A nanobody against CpxR

A tryptophan in a loop near the start of the target chain is the most distinctive residue of this site. The target is CpxR, the response regulator of a copper-sensing two-component system in Gammaproteobacteria, and the binder is a 124-residue nanobody. All structures and outcomes here are computed predictions, untested by experiment.

Target sequence: MRRSHWSEQQQSSDNGSPTLEVDALSLNPGRQEASFDGQTLELTGTEFTLLYLLAQHLGQVVSREHLSQEVLGKRLTPFDRAIDMHISNLRRKLPERKDGHPWFKTLRGRGYLMVSAS

Starting nanobody: DVQLVESGGGLVQAGGSLRLSCAASGFIFSNEWMYWGRQAPGKGREWVSGINGSGGAKAYASSVKGRFTISRDNAKNTLYLQMNNLKPEDTALYYCARPLGGGLPPFNLEYLHWGQGTQVTVSS

A model of the two together, with the target as the first chain:
């Protein structure tokens, strides 16, 4: 009897998605703004959407097919490198982690994984 | 079998702090996103904060960001909410919750299993 549906009341009134924090990275979808240690990052809308989706799945592999559909709105086709190019651009724009490790791991044949320091 | 038991609520003056706890049992706590929600008198239930299984990703409603901090201790199967700079509008029954089913992404919340709640009252 303590089960309830959340989506009807909260999702429609809260303008969609919450602010998401991973270590020093803060992602605000309502403003389409990302920051690191309080410093705003200059991301394109596509790069922000990609980063937010990966952060939602922190520690889990997200397939290239899923990323292409959710971020670019298109099915992944053979030799399509658009998602891989956006990942590369995003890596260049993200500050270096204090631990020296990459933000994203490429899992060949499976997709991309975002990791945190903790 | 699944139990979520909230505690730590009480009466506090505006500007004060409280720390809520949620003791969880009956599932593999460390594998799941966990959430806090609240319901003010005469209002619908509001999502407040979420944290992923490892604690590496945290999410906040805009109304509490910067004032509330969610955390978890997976060794103790306990979820926490540190509430600072409390305001009278934070007065509510606070619930912890888990998703029903082993779901992906935390922000398309269709089904939650809620605890009994703990009352927080903030006086002016």
């Amino acid at each position: 009897m303590r089960r309830s549906h959340w989506s009807e009341q909260q999702q429609s009134s809260d303008n969609g998605s919450p602010t998401l924090e991973v270590d020093a990275l803060s992602l605000n979808p309502g403003r389409q703004e990302a920051s690191f240690d309080g410093q705003t990052l200059e991301l394109t809308g596509t790069e922000f959407t990609l980063l937010y989706l990966l952060a939602q799945h922190l520690g889990q592999v997200v397939s290239r097919e899923h990323l292409s559909q959710e971020v670019l709105g298109k099915r992944l086709t053979p030799f399509d490198r658009a998602i891989d190019m956006h990942i590369s651009n995003l890596r260049r724009k993200l500050p270096e982690r204090k631990d020296g490790h990459p933000w994203f791991k490429t899992l060949r044949g499976r997709g991309y994984l975002m990791v945190s320091a903790s | 079998d699944v139990q979520l038991v909230e505690s730590g609520g009480g009466l506090v003056q505006a500007g004060g702090s409280l720390r809520l706890s949620c003791a969880a049992s009956g599932f593999i706590f460390s594998n799941e996103w966990m959430y806090w929600g609240r319901q003010a008198p005469g209002k619908g239930r509001e999502w407040v904060s979420g944290i992923n299984g490892s604690g590496g990703a945290k999410a906040y409603a805009s109304s509490v960001k910067g004032r509330f901090t969610i955390s978890r201790d997976n060794a103790k199967n306990t979820l926490y909410l540190q509430m600072n700079n409390l305001k009278p509008e934070d007065t509510a029954l606070y619930y912890c919750a888990r998703p029903l089913g082993g779901g992906l992404p935390p922000f398309n919340l269709e089904y939650l299993h809620w605890g009994q709640g703990t009352q927080v009252t903030v006086s002016s």

Numbering runs sequentially along each chain, not by an antibody scheme, and residues belong to the binder unless marked as the target's. At the start, K58 and Y60 pair backbone to backbone with target strand residues E21 and T19. Framework residues W47 and W114 lie against target W6, while CDR3 reaches target Q56 and H57.

Trial 1 is G56I, in CDR2. As for this substitution, the binder ends up with better predicted binding. The glycine only grazes the target, whereas isoleucine rests against target D23 and forms a backbone hydrogen bond with it. A branched residue may steady the loop enough to outweigh contacts lost elsewhere, including that of A57 with target L58. G56I is carried forward.

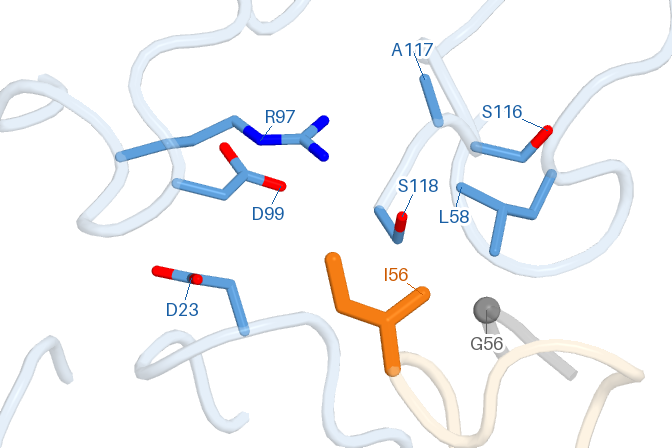
G56I near target D23 and L58, with the old side chain gray, the new one orange and target residues blue. In every panel, a dashed line is a polar contact in that particular model; only those that persist from model to model count as bonds in the text.

Trial 2 puts A57K on this binder, which is then predicted to bind far more loosely. The CDR2 alanine lies just within reach of target E21, V22 and L58, and with lysine no reliable pose emerges. A long, charged side chain may not fit here, so alanine stays.

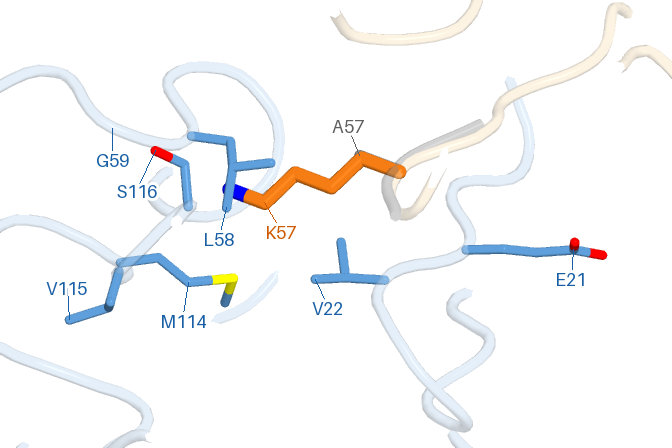
A57K laid onto the earlier pose, near target E21, V22 and L58.

Think of trial 3, I56Y+K58N+Y111E, as a large downgrade to predicted binding. Beforehand, I56 and K58 bond to the backbone of target D23 and E21, and Y111 in CDR3 skims target R3 and S4. The variant cannot be placed with confidence and is dropped, with no way to assign blame among its substitutions.

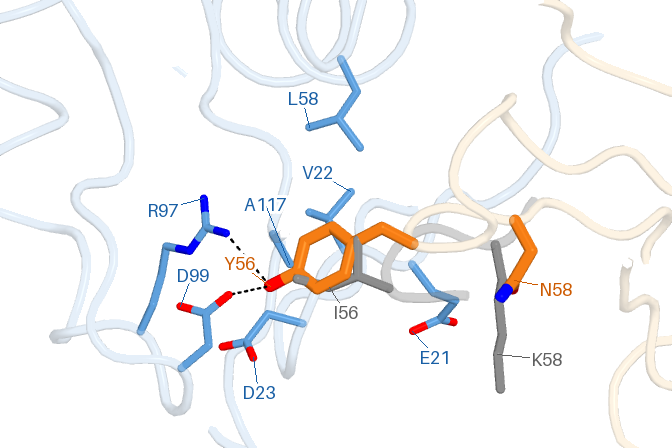
I56Y and K58N near target E21, V22 and D23.

Against the target, the I56L+L100V+P106E variant of trial 4 is predicted to perform worse than the best design so far. L56 keeps the bond to target D23 and adds contact with target S116 and A117, while CDR3 positions 100 and 106 make no lasting contact before or after. The pose shifts, but the contacts do not explain the loss.

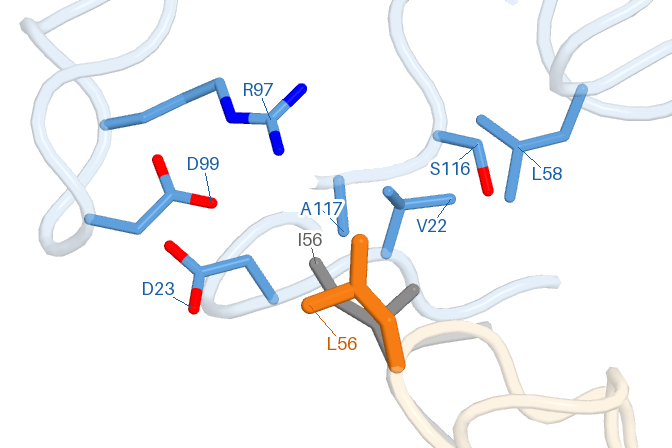
I56L near target D23, S116 and A117.

As a result of F107D in trial 5, predicted affinity increases. The CDR3 phenylalanine lies against target P18 and Q56, yet the aspartate has no steady partner, so direct contacts do not account for the gain. Perhaps a small, charged residue that is comfortable in water lets the loop settle differently. F107D is kept alongside G56I.

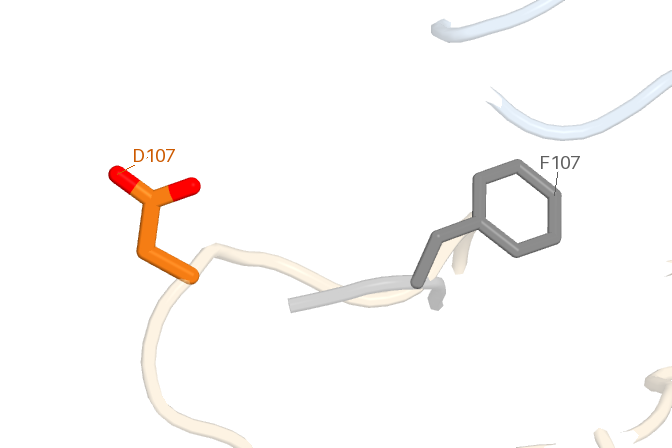
F107D, with the old binder laid onto the new pose and no target residue close enough to draw.

Trial 6 examines G103Q, and the computed result is roughly parity with the best design so far. Neither residue holds a contact with the target from this CDR3 position, which plausibly explains the indifference. Glycine stays.

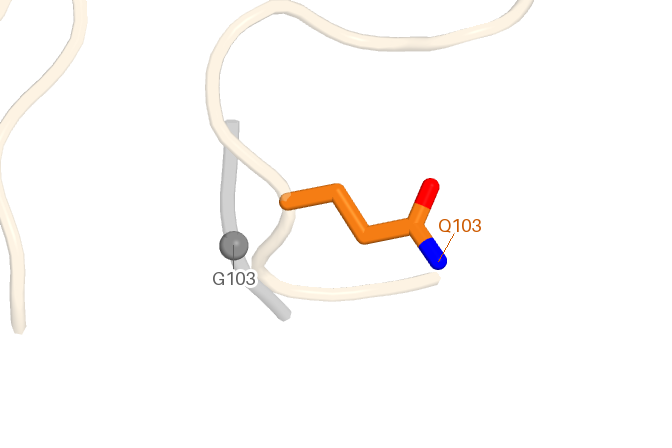
G103Q, with no target residue close enough to draw.

As for I56G+D107Y+N108P in trial 7, the binder ends up with far worse predicted binding. Returning to glycine gives up the bond to target D23 and the packing with target D23 and A117, though A57 regains target L58. Neither Y107 nor P108 engages the target. The loss agrees with trial 1, but the CDR3 changes, including a backbone-restricting proline, may contribute.

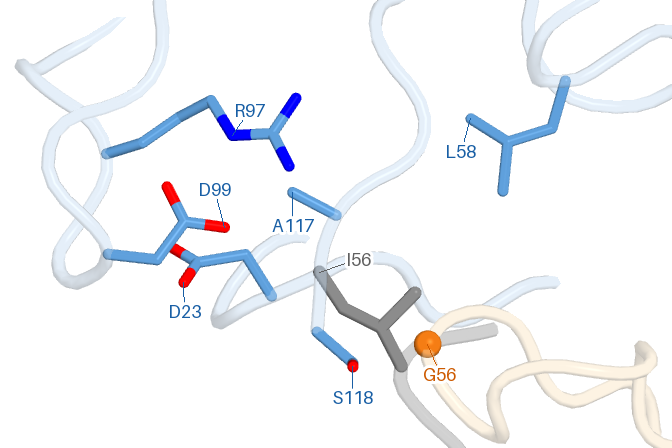
I56G near target D23, L58 and A117.

Trial 8 puts G102T+G103Q+Y111I on the best design so far, which is then predicted to bind more tightly. T102 gains a backbone hydrogen bond to target Q56, and Q103 brushes the same residue. Y111, which by now both touches and hydrogen-bonds to target W6, becomes an isoleucine that keeps only the nonpolar contact.

The pose also shifts. W33 in CDR1 now lies against target Q56 and bonds to its backbone, W47 gains a backbone bond to target Q10, and I56 lets go of target D23. G103Q alone was about neutral, which points toward the other two substitutions or the combination. All three are carried forward.

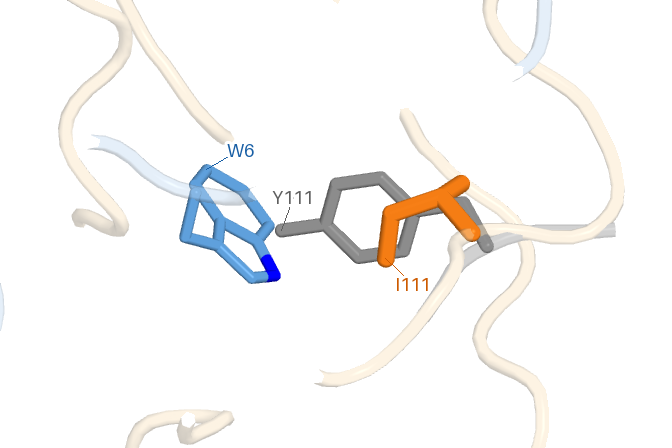
Y111I beside target W6, with the old binder laid onto the new pose.

Think of A59S, in trial 9, as a large downgrade to modelled binding. Serine keeps this CDR2 position's contact with target L20 and adds a hydrogen bond to the backbone of target T19. However, W33 and T102 lose their bonds to target Q56, and L104 leaves target L20. A hydroxyl beside this nonpolar patch seems to disturb more than its new bond repays.

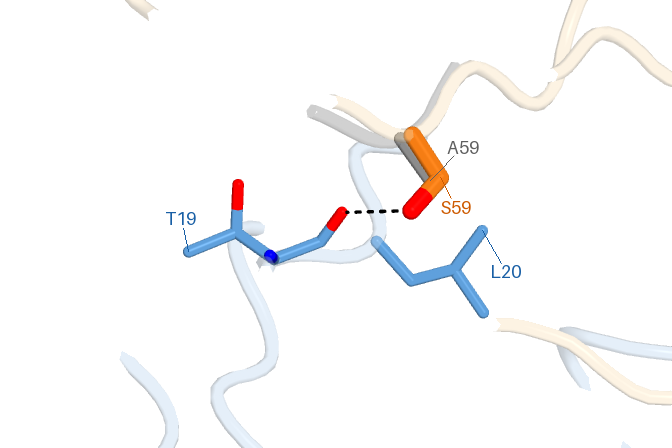
A59S beside target T19 and L20.

Against the target, trial 10's S54Y+P106M+D107L variant is expected to perform far worse than the best design so far. Y54 in CDR2 reaches target A117. Position 106 trades target W6 for target Q10, Q11, G16 and P18. L107 touches target Q56 but cannot make the hydrogen bond that D107 now has with target Q11. The binder shifts and W33 leaves target Q56, so the added bulk may collectively favor a poorer pose.

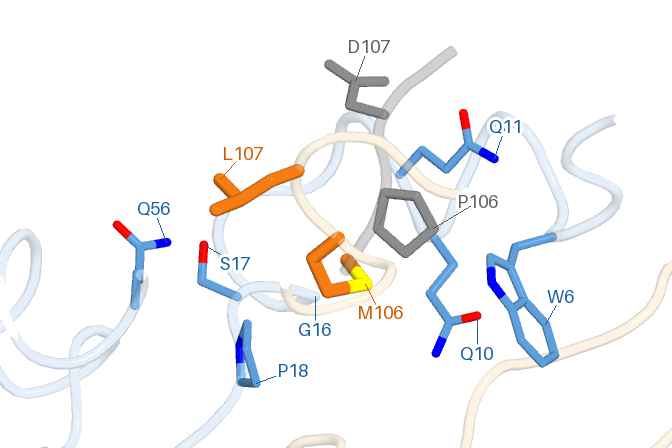
P106M and D107L among target W6, Q10, Q11, P18 and Q56.

As a result of K58Y in trial 11, computed affinity decreases sharply. The backbone pairing with target E21 survives, and the ring adds contact there, but the pose moves, separating W33 from target Q56 and breaking the bond from W47 to target Q10. Removing a positive charge near a glutamate may also matter, although K58 shows no salt bridge.

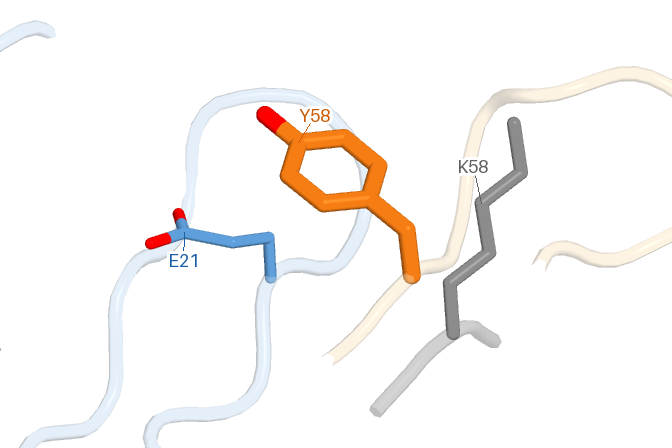
K58Y beside target E21.

Trial 12 examines P106F, and the result is a predicted loss relative to the best design so far. Proline sits against target W6, whereas phenylalanine turns to target P18. Y35 picks up target W6 and I56 returns from target L58 to target D23, but W33 loses target Q56. Proline stacks well on aromatic rings and stiffens a loop, and either property may be missed.

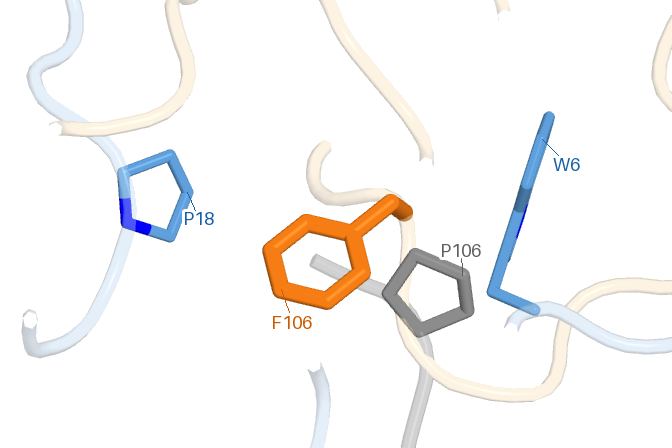
P106F near target W6 and P18.

As for P106I in trial 13, the binder again ends up with worse predicted binding. Isoleucine meets target Q10 instead of target W6, and W33 once more parts from target Q56. Hydrophobic character alone apparently cannot replace this proline.

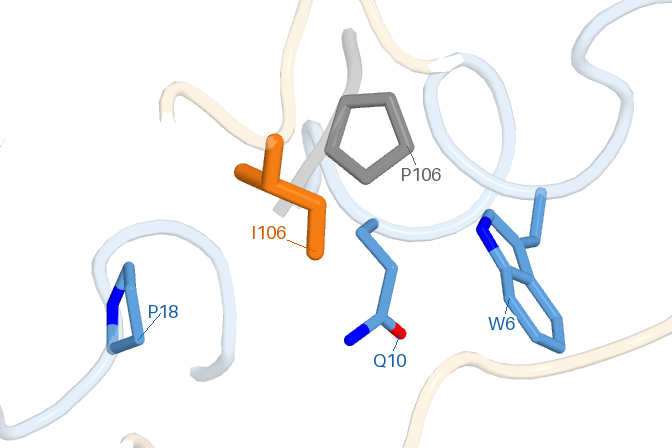
P106I near target W6, Q10 and P18.

With N52V in trial 14, the binder is predicted to hold the target more loosely. The CDR2 asparagine hardly reaches target L58, while valine makes a proper nonpolar contact. Yet I56 leaves that same leucine for target D23, and W33 loses target Q56. The valine may simply displace an existing contact, at a cost to the wider fit.

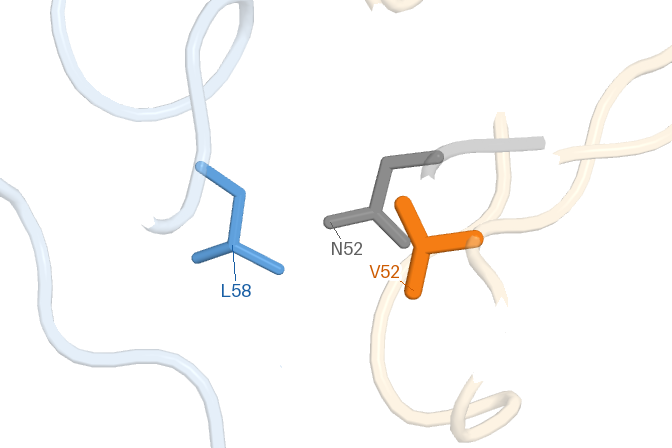
N52V beside target L58.

Think of trial 15, L104T, as a downgrade to predicted binding. Threonine keeps this CDR3 position against target L20, and also touches target Q56 and bonds to its backbone, while W33 loses its own hold there. The hydroxyl may compete with W33, and the smaller side chain probably covers target L20 less well.

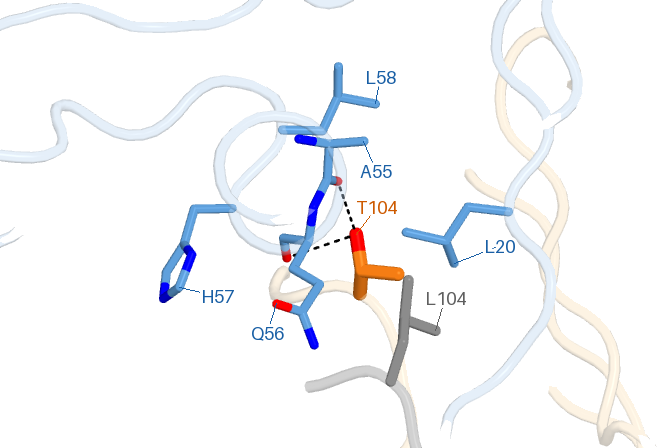
L104T near target L20, Q56 and H57, with the old binder laid onto the new pose.

Against the target, the I111L variant of trial 16 is modelled as performing worse than the best design so far. Isoleucine rests on target W6, but leucine finds no steady contact. The pose shifts, with W47 losing target W6 and W33 losing target Q56. Since the two side chains are isomers, the position of the branch probably matters.

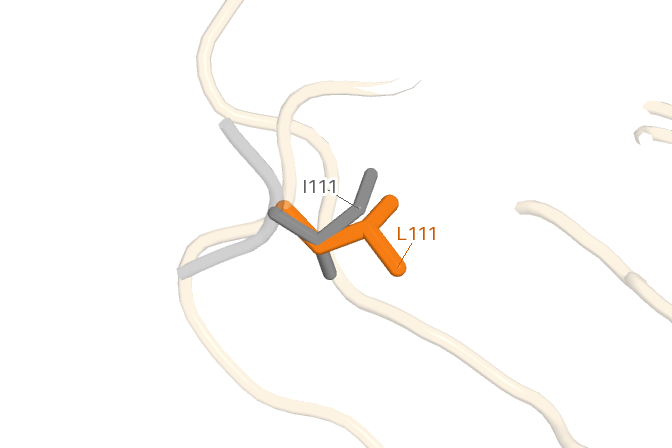
I111L, with the old binder laid onto the new pose and no target residue close enough to draw.

The best design overall comes from trial 8 and carries G56I+G102T+G103Q+F107D+Y111I. It is predicted to bind far better than the starting nanobody, and its interface is modelled with confidence.

Final sequence: DVQLVESGGGLVQAGGSLRLSCAASGFIFSNEWMYWGRQAPGKGREWVSGINGSGIAKAYASSVKGRFTISRDNAKNTLYLQMNNLKPEDTALYYCARPLGTQLPPDNLEILHWGQGTQVTVSS

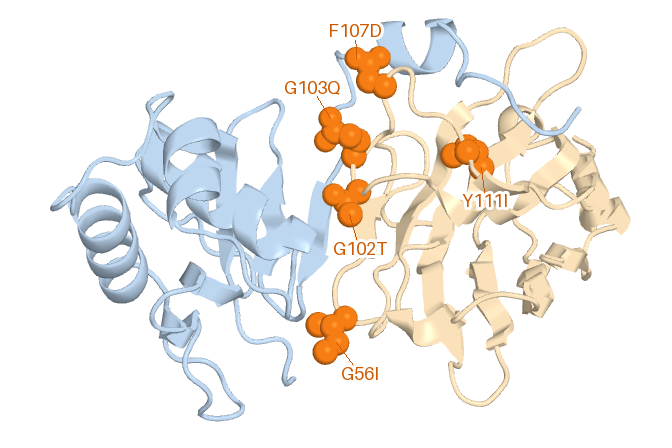
The final complex, with the target pale blue, the binder pale orange and side chains that differ from the start as orange spheres.

The predictions favor a binder that holds three parts of this target together. Around target W6, they favor aromatic W47 and W114, proline at 106 and isoleucine at 111, with R45 alongside. Along the strand from target T19 to E21, they favor backbone pairing by K58 and Y60, with a small alanine at 59 and a nonpolar leucine at 104 on target L20. At target Q56 and L58, they favor hydrogen bonds from W33 and T102 and a branched, nonpolar isoleucine at 56. At 107, aspartate is preferred to phenylalanine and ends up bonded to target Q11.

They disfavor lysine at 57, tyrosine at 58, valine at 52, leucine at 111, a hydroxyl at 59 or 104, and the tested replacements for P106. Above all, they warn against gaining a local contact at the expense of the overall fit: every variant made from the best design loses the bond between W33 and target Q56, and every one is predicted to bind worse.